How can a binder cover nonpolar side chains and exposed backbone without burying nearby charges unpaired? That is the problem posed by this largely helical site on PTS sugar transporter subunit IIA from Selenomonadaceae, where aromatic and aliphatic residues lie among glycines, acids and a lysine.

Target sequence: MKMIFVANEHLATALQESLAGYFDRPDTAAVDFCYPDHEAGTRRLAKILSEALDRNPAENFLILADTFGSTAYNETSLLLSRTGLSGRAVVVTGMNLPMAIKYYGLKDAVSLGYLHELQEDAAKESYAG

Starting nanobody: QVQLVESGGGLVQPGGSLRLSCVASGFTSSFYVVNWFRQAPGKEREFVAGVNSLFGDTYYADSVKGRFTVSRDDAKNTVYLQMNSLKPEDTGVYYCKREGRKPGGELWGQGTQVTVSS

Here is the predicted structure of the unmutated complex.
Amino acid sequence: MKMIFVANEHLATALQESLAGYFDRPDTAAVDFCYPDHEAGTRRLAKILSEALDRNPAENFLILADTFGSTAYNETSLLLSRTGLSGRAVVVTGMNLPMAIKYYGLKDAVSLGYLHELQEDAAKESYAG
Amino acid sequence: QVQLVESGGGLVQPGGSLRLSCVASGFTSSFYVVNWFRQAPGKEREFVAGVNSLFGDTYYADSVKGRFTVSRDDAKNTVYLQMNSLKPEDTGVYYCKREGRKPGGELWGQGTQVTVSS
Repeated sequence: MKMIFVANEHLATALQESLAGYFDRPDTAAVDFCYPDHEAGTRRLAKILSEALDRNPAENFLILADTFGSTAYNETSLLLSRTGLSGRAVVVTGMNLPMAIKYYGLKDAVSLGYLHELQEDAAKESYAG
Repeated sequence: QVQLVESGGGLVQPGGSLRLSCVASGFTSSFYVVNWFRQAPGKEREFVAGVNSLFGDTYYADSVKGRFTVSRDDAKNTVYLQMNSLKPEDTGVYYCKREGRKPGGELWGQGTQVTVSS
């Protein structure tokens, strides 16, 4: 499946670059939603999704977002709804480098449903802290 | 040159145990992910269990939870799969895949046969 980082400002690109320290040329995309032109972030995300589906019409998406309710999260959720891709994507919020490493190591080994269950467990652990 | 070799497969009765080894030879990165897969004849390769070396997190397919355990010996560059309470449906060729940074980025072993039969 295709892994995508989305975040406000530059965090998505920074996390993508950090992941390359652990994996050889990881196949990911990053979308920075920079003030004041968040629409450019939405257009770039739409292009990334479209290009991934052109290469593999059955592609699924793993999207790591900075924070629940952020502009990046909200625009991503709206775009997935508008394009009918909500059932083919898992959106994980509260992204960090340990999470990126974990999900990248599993994304081609497991199902989308497995990653959804994993996301629920991680949210419980983070909330407890 | 880096190589990855599985061993420890064999023929075992239902309810038996086996311990598979996944050994990396040569110089590899200190960070790695190892995922175990299995493939029965005529079926697609399926995920069994995995570990990442940075956090020690382990992951299991639902079909093996409670029966299989992944462990590590980094001094020997080895990841183990302990398989207990084996069932006929566990039969297949077991592969380890190691991912990490160069050198030794992505490696597949040649596989080790596990047969569970009475």

Every structure and outcome here reflects a computed picture of the interface, and none comes from an experiment. Numbering is sequential along each chain and follows no antibody scheme. Mutations are always in the binder, and each variant is compared with the template, the best design so far.

## Variant 1

In CDR2, Tyr59 lies against target Lys102, Leu106 and Leu118, while the binder's own Lys102, in CDR3, meets target Asp24. What does Y59F/K102V do?

The calculation strongly disfavors it and finds no reliable pose. Losing either the hydroxyl or the positive charge beside an acid could be responsible.

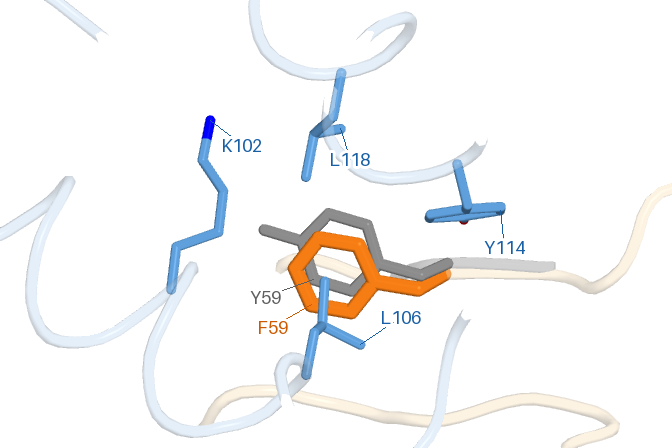
Y59F, overlaid on the earlier pose, with the old side chain gray, the new one orange, and target Lys102, Leu106, Tyr114 and Leu118 blue. These views use one predicted model apiece and draw its polar contacts as dashes; the text counts only contacts that most of the models share.

## Variant 2

Phe55, also in CDR2, rests on target Pro98. How does F55L/Y59F fare, again changing the ring beside target Leu106?

It too is strongly disfavored, with no dependable placement. Suspicion falls on the shared Y59F, although no modelled contact explains a need for the hydroxyl.

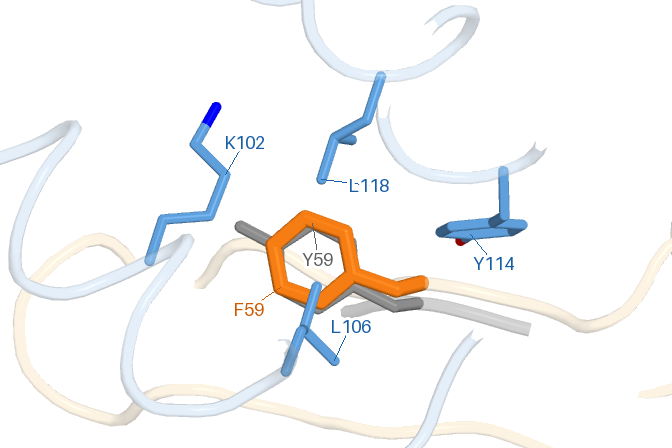
Y59F beside target Lys102, Leu106, Tyr114 and Leu118.

## Variant 3

Phe31 of CDR1 touches target Tyr22, Phe23 and Ile101. What if F31E/Y59N replaces both this ring and the one covering target Leu106?

The pair is heavily disfavored, and the binder's position becomes uncertain. A carboxylate and a short amide probably suit these nonpolar surroundings poorly.

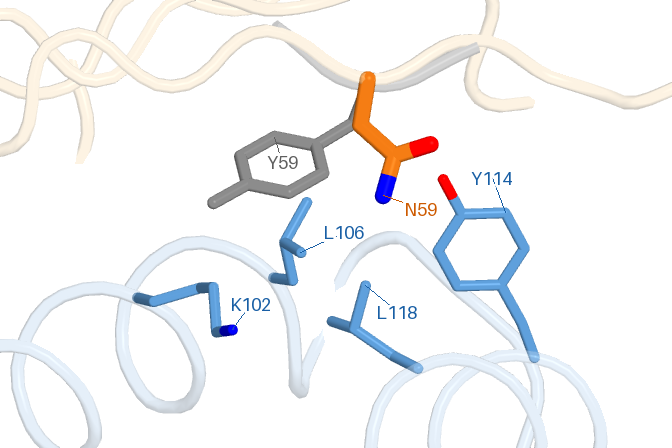
Y59N, overlaid on the earlier pose, near target Lys102, Leu106, Tyr114 and Leu118.

## Variant 4

Asn35 of CDR1 hydrogen-bonds to the backbone of target Gly105, and binder Phe55 contacts target Pro98. Does N35A/F55Y help?

No, the calculation disfavors it by a wide margin, and no clear pose emerges. Alanine cannot make that hydrogen bond, and tyrosine may bury a hydroxyl, so either could contribute.

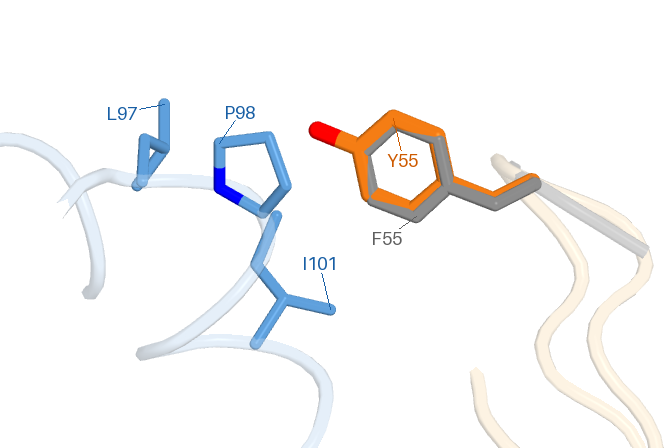
F55Y, overlaid on the earlier pose, near target Leu97, Pro98 and Ile101.

## Variant 5

Leu54 of CDR2 only grazes target Tyr22 and Ile101, while Glu99 of CDR3 leans on target Phe23. What follows from L54F/E99Q?

This variant is favored and becomes the template. Phe54 packs against target Tyr22, and Gln99 stays on Phe23. The pose shifts: framework Phe37 gains target Leu106 and Val110, binder Glu44 hydrogen-bonds to target Ser111, and binder Phe31 loses its packing. A larger ring, a neutral amide beside an aromatic surface, or both may explain the gain.

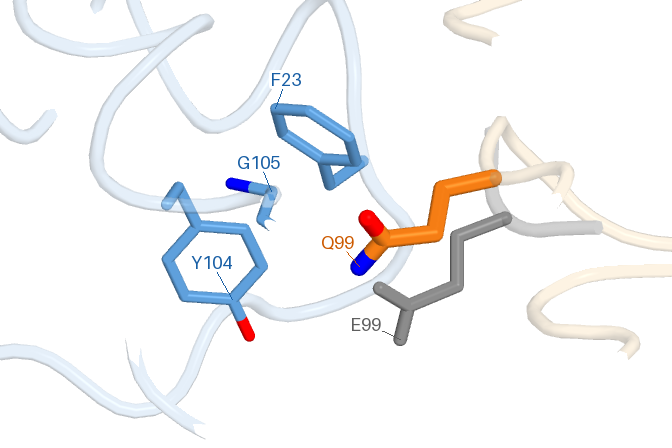
E99Q with target Phe23, Tyr104 and Gly105.

## Variant 6

In the shifted pose, binder Asn35 merely brushes target Gly105 and Leu106. Is N35V a better fit?

It is disfavored by the calculation. Val35 does pack against both residues, and binder Phe54 and Gln99 gain contacts. However, binder Phe37 leaves target Leu106 and Val110, and binder Arg101 loses a hydrogen bond to target Ala20. The branched side chain may improve local packing while unseating other parts of the interface.

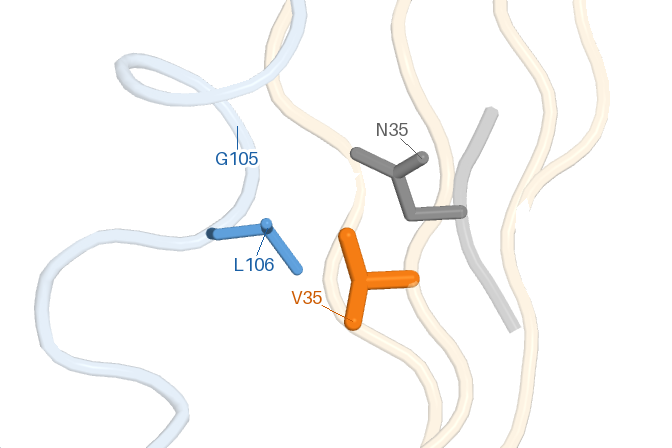
N35V with target Gly105 and Leu106.

## Variant 7

Binder Tyr59 now rests on target Lys102. Arg101 of CDR3 hydrogen-bonds to the backbone of target Ala20 and touches Phe23. How does Y59L/R101K compare?

It is strongly disfavored, leaving no trustworthy pose to inspect. Earlier variants make the loss of Tyr59 the likelier cause, but this pair cannot establish that.

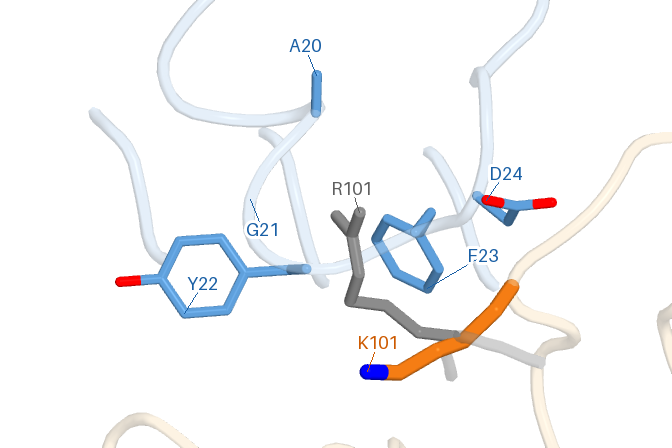
R101K, overlaid on the earlier pose, beside target Ala20 through Asp24.

## Variant 8

Binder Phe55 now contacts target Tyr22, Leu97, Pro98 and Ile101. What happens with F55L alone?

The calculation favors it, making it the new template. Leu55 scarcely reaches target Pro98, but the pose shifts and binder Phe31 regains target Tyr22, Phe23 and Ile101. The framework contacts gained in variant 5 disappear. A smaller side chain here plausibly lets the loops settle better, which also points toward Y59F as the problem in variant 2.

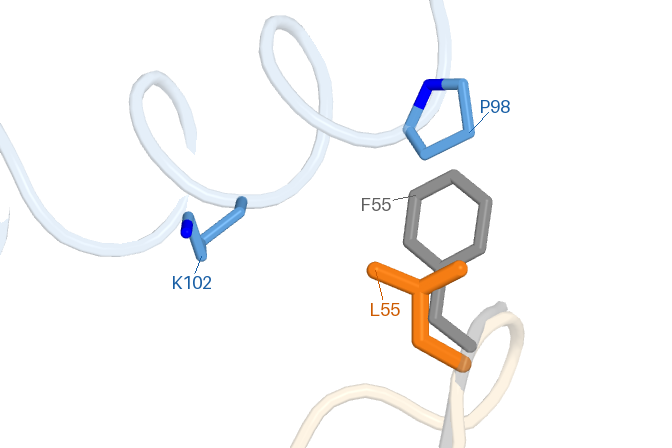
F55L, with the old binder overlaid on the new pose, near target Pro98 and Lys102.

## Variant 9

Binder Phe54 covers target Tyr22, Pro98 and Ile101, and binder Tyr59 again spans target Lys102, Leu106 and Leu118. What is the effect of F54L/Y59T?

The combination is strongly disfavored. Leu54 keeps only target Tyr22, while Thr59 touches target Leu106 and Tyr114. The smaller side chains probably cannot cover the surfaces that the rings bridge.

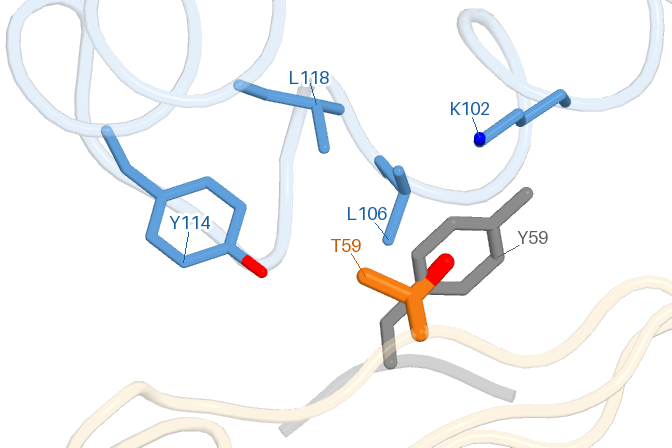
Y59T among target Lys102, Leu106, Tyr114 and Leu118.

## Variant 10

Binder Phe31 sits against target Tyr22, Phe23 and Ile101, and Gly100 of CDR3 shares a backbone hydrogen bond with target Asp24. Where does F31A/G100D lead?

The calculation disfavors it sharply. Ala31 has no stable contact, and Asp100 only skims target Tyr22, Phe23 and Asp24, without the backbone bond. An acidic side chain may both crowd the loop and repel Asp24, though the two mutations are not separated.

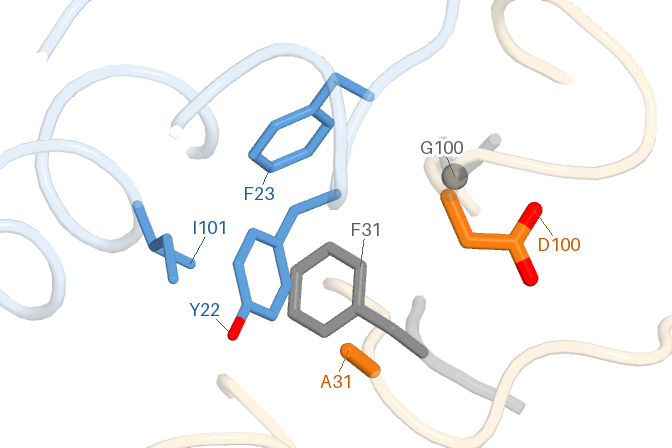
F31A/G100D with target Tyr22, Phe23 and Ile101.

## Variant 11

Binder Gln99 touches target Phe23. Binder Arg101 hydrogen-bonds to the target backbone at Ala20 and Tyr22 and lies over Gly21 and Phe23. What if Q99R/R101G moves the arginine along CDR3?

The move is disfavored. Arg99 packs against target Tyr104 and hydrogen-bonds to its backbone and side chain. Gly101, however, retains only the backbone bond to target Tyr22, and binder Gly100 loses its bond to target Asp24. The new contacts apparently do not repay those losses.

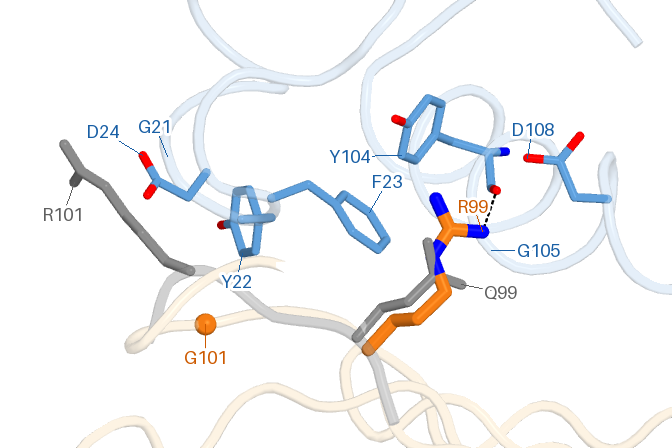
Q99R/R101G with target Gly21 through Asp24, Tyr104, Gly105 and Asp108.

## Variant 12

Binder Phe31 still meets target Tyr22, Phe23 and Ile101. How does the nonpolar exchange F31I fare?

It is strongly disfavored, and no convincing pose remains. Hydrophobicity alone seems insufficient here; branching next to the backbone may distort CDR1.

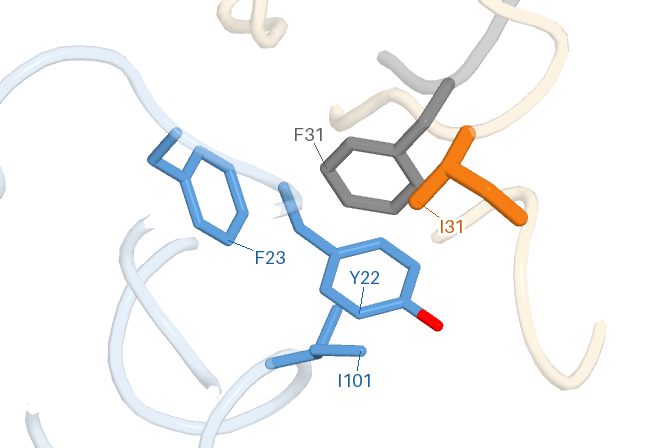
F31I near target Tyr22, Phe23 and Ile101.

## Variant 13

Val33 of CDR1 fits against target Phe23 and Gly105, while binder Leu55 lightly touches target Pro98. What does enlarging both through V33I/L55F do?

The calculation heavily disfavors the result. Ile33 keeps only target Phe23, and Phe55 packs against Pro98. Binder Asn35 and Tyr60 lose their hydrogen bonds to target Gly105 and Tyr114, respectively, and binder Tyr59 leaves target Leu118. Extra bulk probably props the surfaces apart.

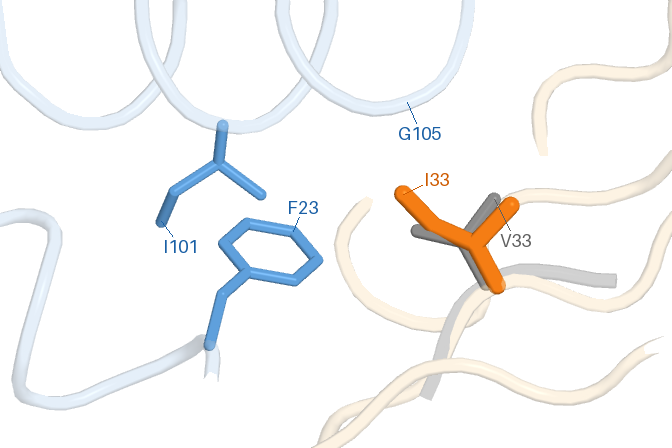
V33I with target Phe23, Ile101 and Gly105.

## Variant 14

Binder Phe31 contacts target Tyr22, Phe23 and Ile101, and binder Arg101 runs along target Ala20 through Phe23. What comes of F31M/R101K?

Favored by the calculation, this variant becomes the template. Lys101 preserves the hydrogen bonds to target Ala20 and Tyr22 and the contact with Gly21. Met31 has no persistent partner, but binder Phe54 gains target Phe23, and binder Leu55 gains target Ile101 and Lys102. Flexible, unbranched methionine may let CDR2 take over the nonpolar patch, though neither mutation can be credited alone.

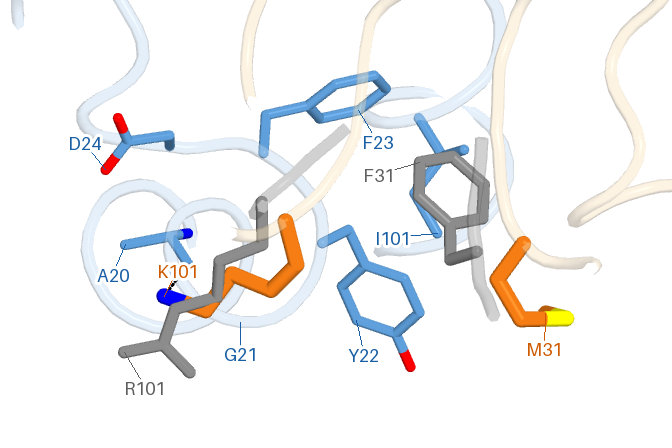
F31M/R101K with target Ala20 through Asp24 and Ile101.

## Variant 15

Binder Gln99 remains against target Phe23. Does Q99I make a difference?

The calculation rates it about level, so the template stays. Ile99 also contacts Phe23, while binder Lys101 loses its hydrogen bond to target Ala20. A more nonpolar contact may offset that loss.

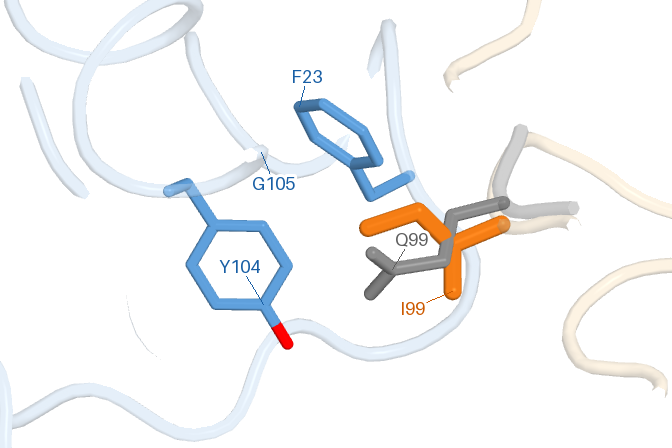
Q99I with target Phe23, Tyr104 and Gly105.

## Variant 16

Binder Gly100 pairs with the backbone of target Asp24, while binder Lys101 bonds to target Ala20 and Tyr22 and covers Gly21. How does G100N/K101Y fare?

It is strongly disfavored. Asn100 makes only glancing contact with target Tyr22 and Phe23, and Tyr101 rests on Tyr22. Both positions lose their hydrogen bonds, although binder Lys102 picks up the backbone of target Ala20. As in variant 10, replacing the glycine may disrupt backbone pairing.

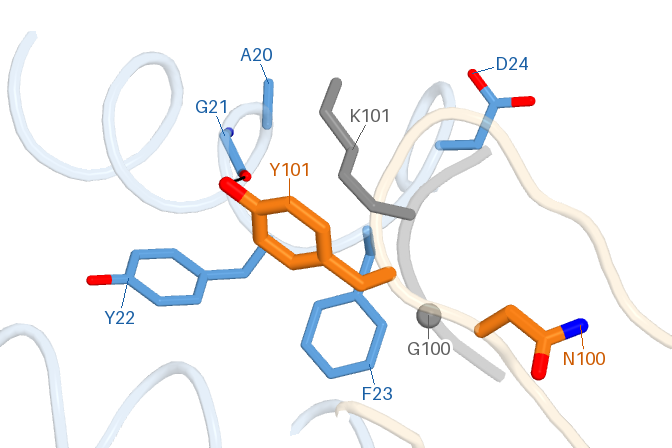
G100N/K101Y beside target Ala20 through Asp24.

## What the predictions favor

The best design is variant 14, which carries F31M/L54F/F55L/E99Q/R101K. It is strongly favored over the start, and its interface is predicted with confidence.

Final sequence: QVQLVESGGGLVQPGGSLRLSCVASGFTSSMYVVNWFRQAPGKEREFVAGVNSFLGDTYYADSVKGRFTVSRDDAKNTVYLQMNSLKPEDTGVYYCKRQGKKPGGELWGQGTQVTVSS

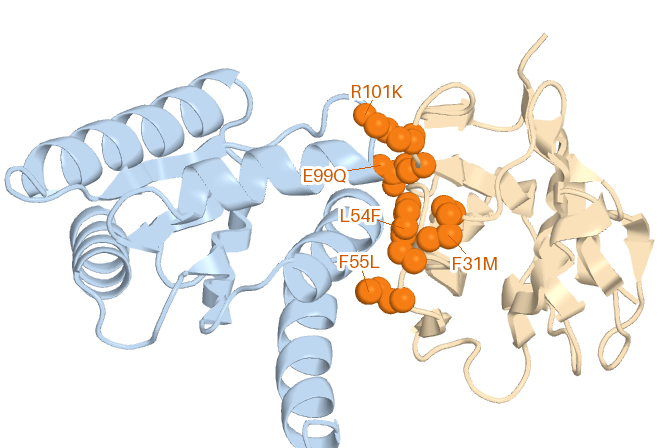
The final complex, with the target pale blue, the binder pale orange and side chains that differ from the start as orange spheres.

The predictions favor a CDR3 that hydrogen-bonds along the target backbone from Ala20 to Asp24, with glycine at binder position 100 and a long basic residue at 101. Position 99 accepts glutamine or isoleucine against target Phe23.

The target's nonpolar patch of Tyr22, Phe23, Pro98 and Ile101 is best covered by an aromatic ring at binder position 54 and the smaller leucine at 55. Binder Val33 and Asn35 supply a compact side chain and a hydrogen-bonding amide at target Gly105. Binder Tyr59 spans target Lys102, Leu106 and Leu118, while framework Phe37 and Phe47, never varied, pack around target Ala109.

The calculations argue against replacing binder Tyr59 or Gly100, although both change only alongside other mutations. They also discourage valine at 35, added bulk at 33 and 55 together, and isoleucine at 31, where the favored designs carry phenylalanine or methionine. Above all, they caution against gaining local contact at the expense of how the whole binder sits.